Our target is a bacterial killer suppression protein.

Target sequence: MDIIFKTKKFQKLCNSEVELIKKFGKTCARKIRARLDDLQAAETLEALRTLPGRCHGLKGDRKNQLSLDVEQPLRLIFEPSNLDIKRKNDGGLDWSSVNEIRVIGVEDTHD

Starting binder sequence: SEEEEREAERMARAVHGEINDADMEFHEAKEEGASPGEIGEKLARVVELRAIRARIKELKRRLAA

This is the structural model for those sequences.
């Protein structure tokens, strides 16, 4: 999928292995990279259902955002960046319609 | 041709970078409480760049066929 970043700061951090390791440690940095590589390689968000990281939507105010596991308790947070986000008849996100994403950052979501 | 495919890929990467920058500017304007006119102008730029990327992706598909 096409990947864009919400912030320049996090984009620069992800583009520097040294800085990513410095901020998160080697294990978390490797998992962040692995998740970003999986997102890049996937044709649509649907492919993430079968990949490591327990990709799932967030609840409440964040219902349009998704989480991928990195090093516990941390999660990689992202959202669809399509201008016209499609939903299924039950109101759930149509993952097969998502072909680009915006990376928000790494955080502890307690979800 | 292989040459045309490489050129289409370079164009796609360049416009993708412009989309990311335009998207950041749009969201920053919304967060800072910019005027509706300024927010609308920044959104129009994102829409324009996405249309350009869609045309480049179509070209890449045709060249790969």
């Amino acid at each position: 999928m096409d990947i864009i970043f919400k912030t320049k700061k996090f984009q620069k951090l992800c583009n520097s292995e040294v800085e990513l390791i410095k901020k998160f440690g080697k294990t978390c940095a490797r998992k962040i990279r692995a998740r970003l590589d999986d997102l890049q390689a996937a044709e649509t968000l649907e492919a993430l259902r079968t990949l490591p990281g327990r990709c799932h939507g967030l609840k409440g105010d964040r219902k349009n955002q998704l989480s991928l596991d990195v090093e516990q308790p941390l999660r990689l947070i992202f959202e669809p960046s399509n201008l016209d986000i499609k939903r299924k008849n039950d109101g759930g996100l149509d993952w097969s319609s998502v072909n680009e994403i915006r990376v928000i950052g790494v955080e502890d979501t307690h979800d | 041709s292989e040459e045309e495919e490489r050129e289409a890929e370079r164009m796609a990467r360049a416009v993708h970078g412009e989309i990311n920058d335009a998207d950041m500017e749009f969201h920053e304007a919304k967060e800072e409480g910019a005027s509706p006119g300024e927010i609308g102008e920044k959104l129009a730029r994102v829409v324009e760049l996405r249309a350009i990327r869609a045309r480049i992706k179509e070209l890449k598909r045709r060249l790969a066929a």

Every structure here is computed, and every effect on binding is a judgment from how a prediction model scores the interface, not a measurement.

## N20K and R50Q

We begin with N20K and R50Q in the binder. Asn20, on helix 1, rests on target Ile4 and hydrogen-bonds to Gln11 and the Phe5 backbone. Arg50, on helix 2, meets target Leu83, the Ser81 backbone and, through a salt bridge, Glu100. This mutant is predicted to be very harmful, with no reliable placement on the target. Either lost set of contacts could be responsible.

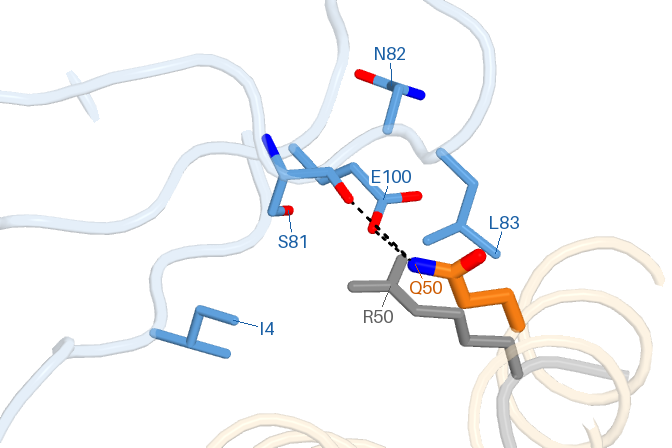
R50Q near target Ser81, Leu83 and Glu100, with the old side chain gray, the new one orange and target residues blue. Only one of the repeated predictions is pictured each time, with dashes for its possible hydrogen bonds; the description keeps to bonds found in a majority of the models.

## M24I and H27R

Now take M24I and H27R on helix 1. Met24 lies along target Phe5 through Lys8, while His27 grazes Arg102. The pair is expected to help, and becomes the current lead. Ile24 keeps target Lys6 through Lys8, although binder Asn20 loses Gln11. Arg27 reaches target Glu79 and lies against Arg102. Its new salt bridge may outweigh the nearby positive charges of Lys6 and Arg102, but we cannot separate the edits.

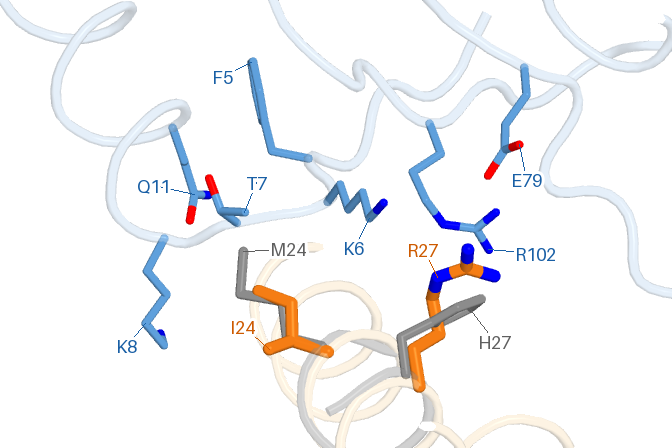
M24I and H27R with target Phe5 through Lys8, Glu79 and Arg102.

## D23H and R50G

Binder Asp23 touches target Ile4 and pairs with Arg102, while Arg50 pairs with Glu100. D23H with R50G is far inferior to the current lead by the score. No dependable pose emerges. Both salt bridges are presumably gone, and glycine may also loosen the helix.

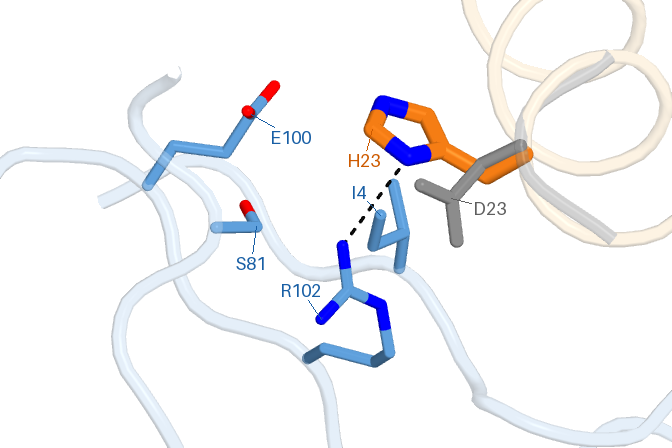
D23H near target Ile4 and Arg102.

## D23A and I24F

D23A removes the binder's partner for target Arg102, and I24F enlarges the residue against Lys6 through Lys8. We expect this to hurt badly. The model cannot settle on a complex, perhaps because the charge is missing, perhaps because the ring crowds the target's loop.

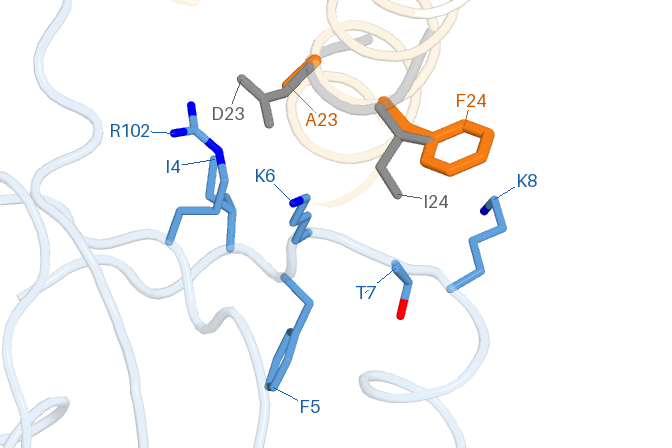
I24F and D23A laid onto the earlier pose, by target Ile4 through Lys8 and Arg102.

## I19V and N20S

I19V trims a binder residue skimming target Ile4 and Glu100, and N20S shortens the one bonded to the Phe5 backbone. Binding is predicted to weaken sharply. Val19 only brushes Glu100. Ser20 still touches Ile4 but loses the hydrogen bond, probably for lack of reach.

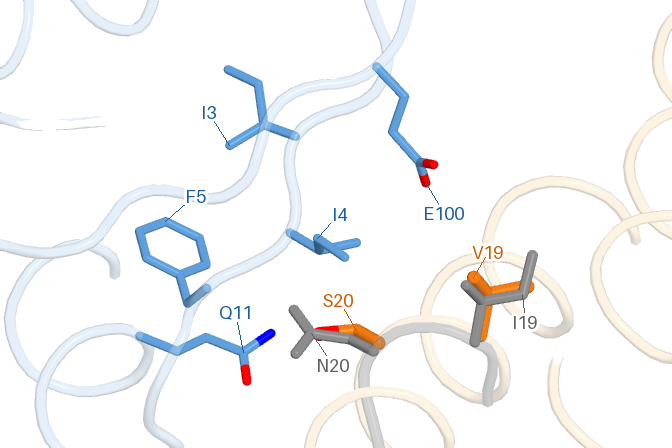
N20S and I19V with target Ile4, Phe5 and Glu100.

## I24P and R53Q

Ile24 covers target Lys6 through Lys8, and Arg53, on helix 2, forms salt bridges with target Asp2 and Glu100. I24P with R53Q is predicted to be very harmful, and the binder's placement is uncertain. Proline tends to disrupt helices, and glutamine has no charge to offer those acids.

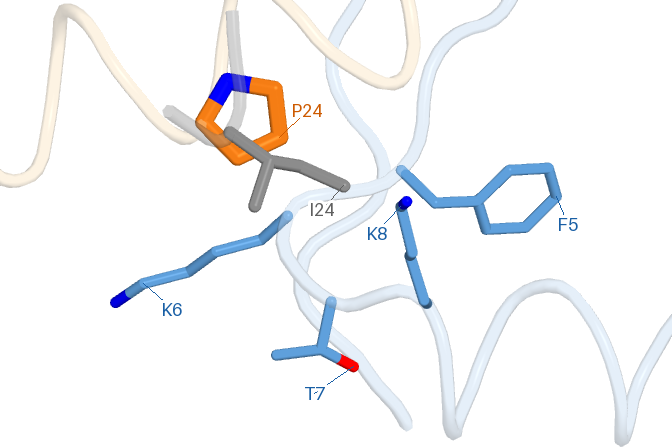
I24P beside target Phe5 through Lys8.

## I19W and E31D

I19W and E31D alter two light contacts, Ile19 with target Ile4 and Glu100, and Glu31 with target Lys6. The mutant is predicted to be harmless, but no better, so the current lead stays. Trp19 spreads over target Asp2, Ile4 and Glu100, while Asp31 has no lasting contact. Apparently there is room for a ring at 19.

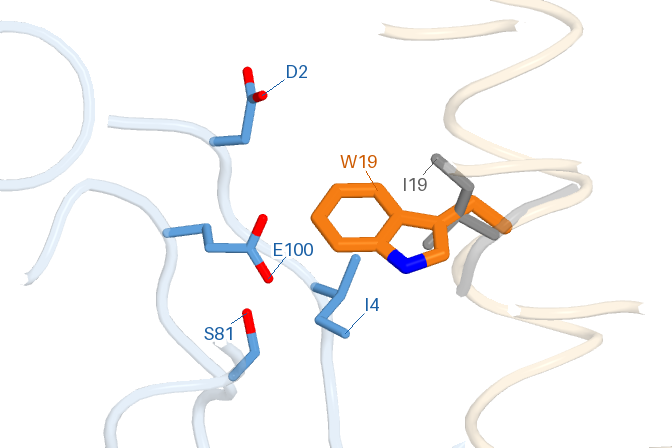
I19W with target Asp2, Ile4 and Glu100.

## E31L and R50N

E31L replaces the same glutamate near target Lys6, and R50N the arginine facing Ser81, Leu83 and Glu100. By the score, this is far inferior. Leu31 holds no steady contact, and Asn50 only grazes target Leu83 and Glu100. Since losing contact at 31 was just tolerated, the missing arginine is the likelier cause.

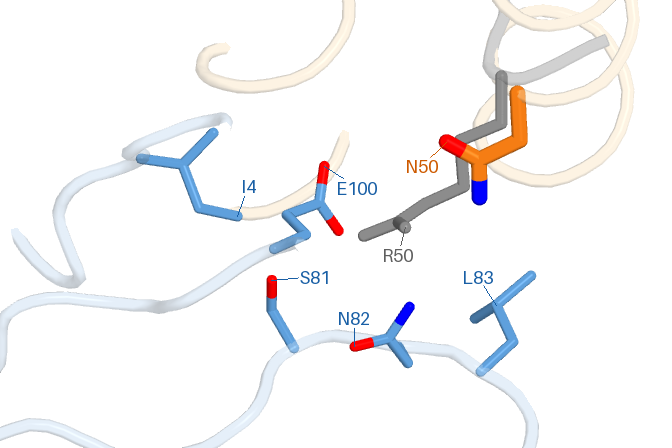
R50N near target Ser81, Leu83 and Glu100.

## D23N and E31Q

D23N and E31Q turn two binder acids into amides, one paired with target Arg102, the other just reaching Lys6. This is expected to hurt severely, and no convincing pose appears. Asparagine keeps roughly the shape of aspartate, which suggests that charge matters at 23, though Gln31 may contribute.

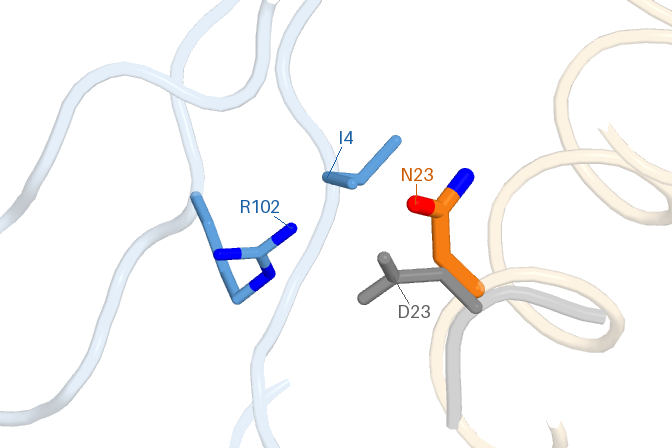
D23N with target Ile4 and Arg102.

## N20K and R50M

We return to N20K, at the bond to the target's Phe5 backbone, now with R50M at the bridge to Glu100. The prediction is much weaker binding, without a trustworthy pose. Methionine is long but uncharged, and lysine is probably a poor substitute for a compact amide.

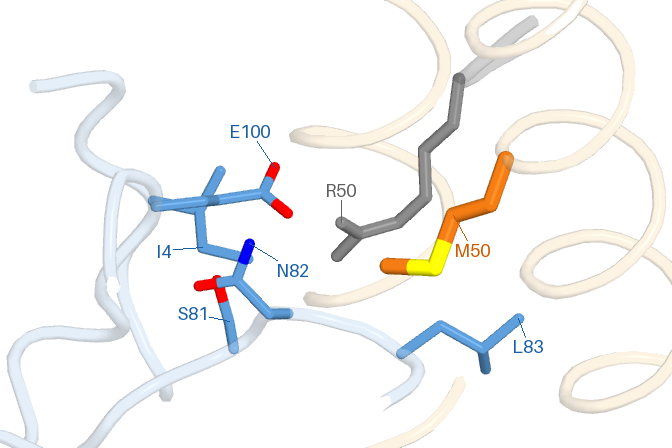
R50M near target Ser81, Leu83 and Glu100.

## N20D and K57E

Asn20 bonds to the target's Phe5 backbone, and Lys57, on helix 2, pairs with target Asp2. N20D with K57E is predicted to do great harm. The pose is unresolved, but aspartate cannot donate a hydrogen bond as asparagine does, and Glu57 would likely repel Asp2.

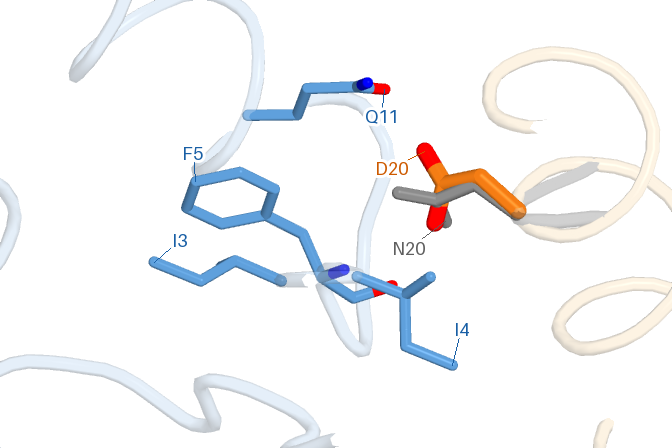
N20D laid onto the earlier pose, near target Ile4, Phe5 and Gln11.

## G17Q and I19V

Binder Gly17 has no steady contact, and Ile19 skims target Ile4 and Glu100. G17Q with I19V is predicted to strengthen binding, and we carry both forward. Gln17 hydrogen-bonds to target Gln11, Val19 brushes Glu100, and binder Asp21 loses a salt bridge to target Lys8. The new bond, or glutamine's greater preference for helices, may explain the gain. Valine's acceptance here also points toward N20S as the earlier problem.

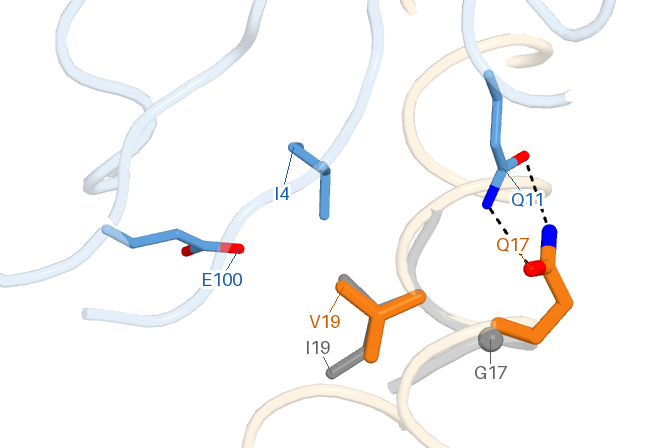
I19V and G17Q with target Ile4, Gln11 and Glu100.

## N20W and I24D

N20W replaces the amide at target Ile4 and Phe5, and I24D the hydrophobic side chain over Lys6 through Lys8. The mutant is far inferior to the current lead by the score, with no credible docking. A bulky ring may not fit at 20, and a charge at 24 may be costly to bury.

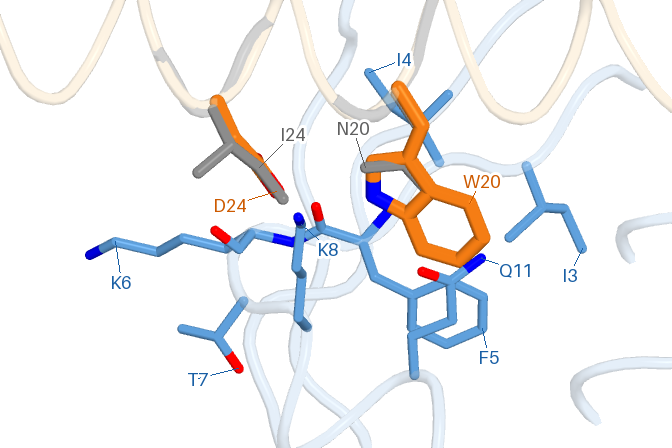
N20W and I24D laid onto the earlier pose, along target Ile3 through Lys8.

## I24M and R53Y

I24M restores methionine over target Lys6 through Lys8, while R53Y replaces the arginine bridging Asp2 and Glu100. Together they are expected to hurt. Met24 regains target Phe5, and binder His16 picks up Ile4. Tyr53 touches and hydrogen-bonds to target Asp2, but that probably cannot repay the lost salt bridges.

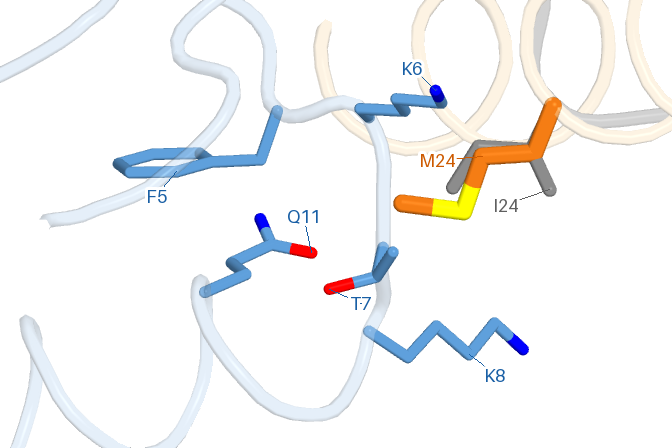
I24M with target Phe5 through Lys8.

## R27K and K57V

Binder Arg27 pairs with target Glu79 and leans on Arg102, and Lys57 pairs with Asp2. R27K with K57V is predicted to weaken binding greatly, leaving the pose in doubt. Valine cannot make a salt bridge, and lysine, though positive, lacks arginine's flat tip for packing. Either could matter.

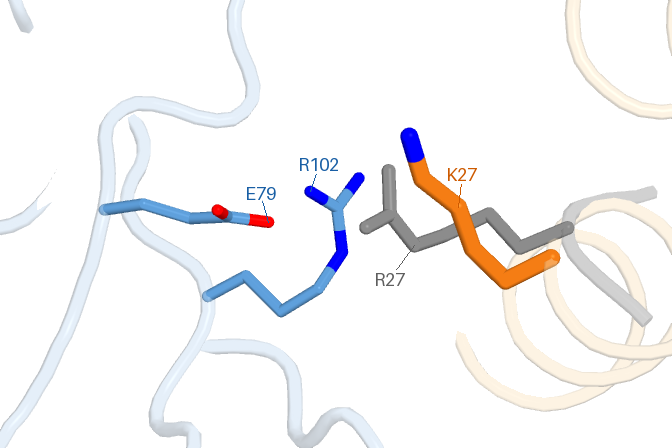
R27K with target Glu79 and Arg102.

## H16N and V46I

His16, on helix 1, touches target Asp2 and bonds to the Ile3 backbone, while Val46, on helix 2, grazes target Leu83. H16N with V46I is predicted to be helpful, giving us a new current lead. Asn16 keeps the backbone bond but leaves Asp2, which binder Lys57 now packs against. Ile46 still only grazes Leu83, and binder Arg50 is no longer close to target Arg102. That may ease repulsion, though the contacts offer no clear explanation.

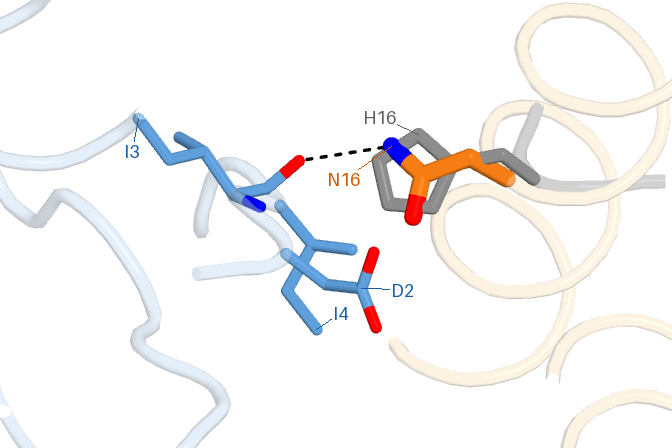
H16N beside target Asp2, Ile3 and Ile4.

## V19T and R50A

V19T changes a faint contact with target Ile4 and Glu100, and R50A removes the arginine on Leu83 and Glu100. This mutant is inferior by the score. Thr19 just reaches target Ile4 and Ala50 just reaches Leu83, while binder Arg53 and Lys57 stop packing on Asp2. Arg50 may help seat the whole helix.

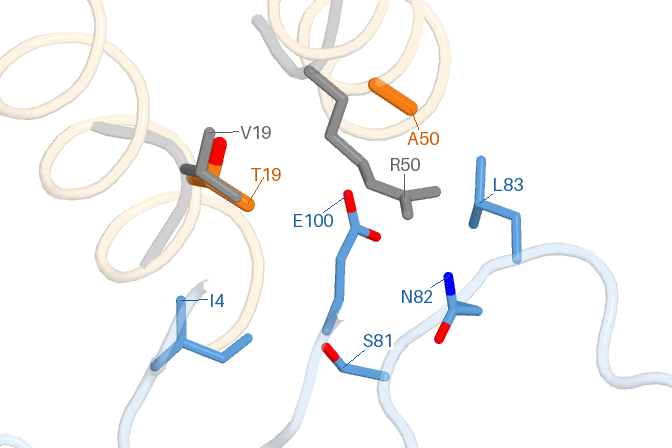
R50A and V19T with target Ile4, Leu83 and Glu100.

## R50V and R53Y

R50V and R53Y replace both binder arginines paired with target Glu100, which also touch Leu83 and Asp2, respectively. We expect this to hurt a great deal. Val50 packs on Leu83 and Tyr53 hydrogen-bonds to Asp2, while binder Lys57 packs there no longer. Neutral contacts seem insufficient for this acidic patch.

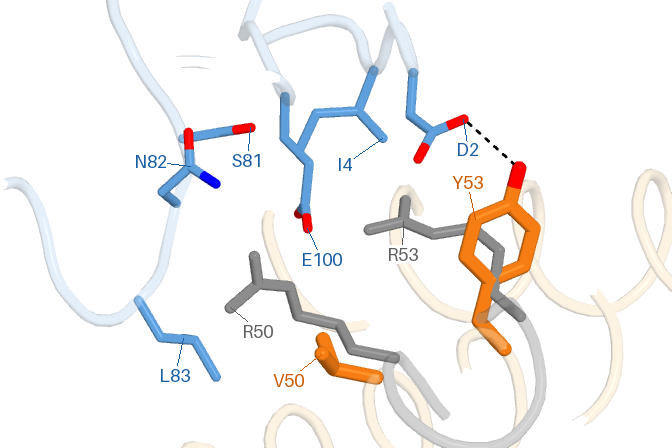
R53Y and R50V with target Asp2, Leu83 and Glu100.

## Q17Y and R53H

Gln17 bonds to target Gln11, and Arg53 bridges target Asp2 and Glu100. Q17Y with R53H is predicted to be very harmful. Tyr17 rests against Gln11, which now bonds to binder Asn20. His53 touches Asp2 but makes neither salt bridge, a plausible cause alongside the change at 17.

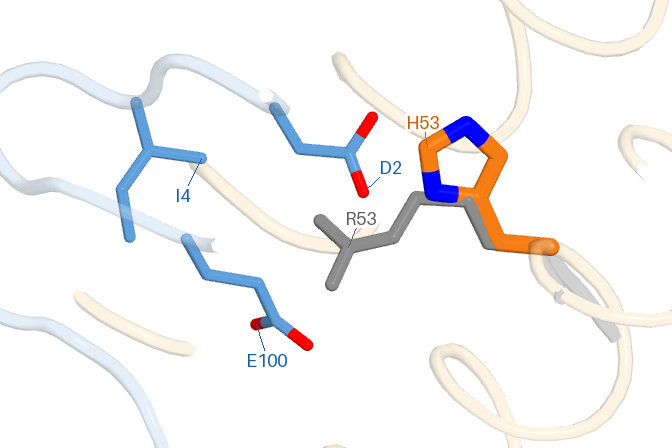
R53H with target Asp2, Ile4 and Glu100.

## What the predictions favor

The best design carries H16N, G17Q, I19V, M24I, H27R and V46I. It is far superior to the start by the score, and its interface is modelled with confidence.

Final binder sequence: SEEEEREAERMARAVNQEVNDADIEFREAKEEGASPGEIGEKLARIVELRAIRARIKELKRRLAA

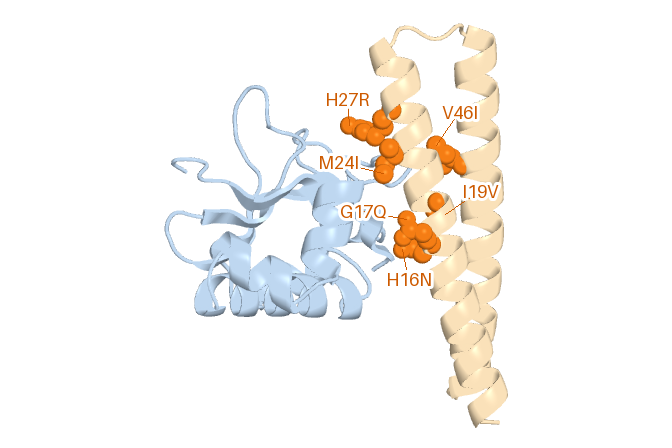
The final complex, target pale blue and binder pale orange, with changed side chains as orange spheres.

Because edits came in pairs, the preferences at individual positions are inferences. On helix 1, the predictions favor amides: Asn16 and Asn20 for the target's backbone at Ile3 and Phe5, and Gln17 for its Gln11. They also favor Asp23 opposite target Arg102, a hydrophobic Ile24 over Lys6 through Lys8, and Arg27 reaching Glu79. On helix 2, they favor positive side chains, Arg50, Arg53 and Lys57, facing target Glu100 and Asp2.

Binder positions 19 and 31 look more forgiving. The things to avoid are replacing Asn20, neutralizing Asp23, putting proline, an acid or a large ring at 24, and giving up any of those three positive charges on helix 2.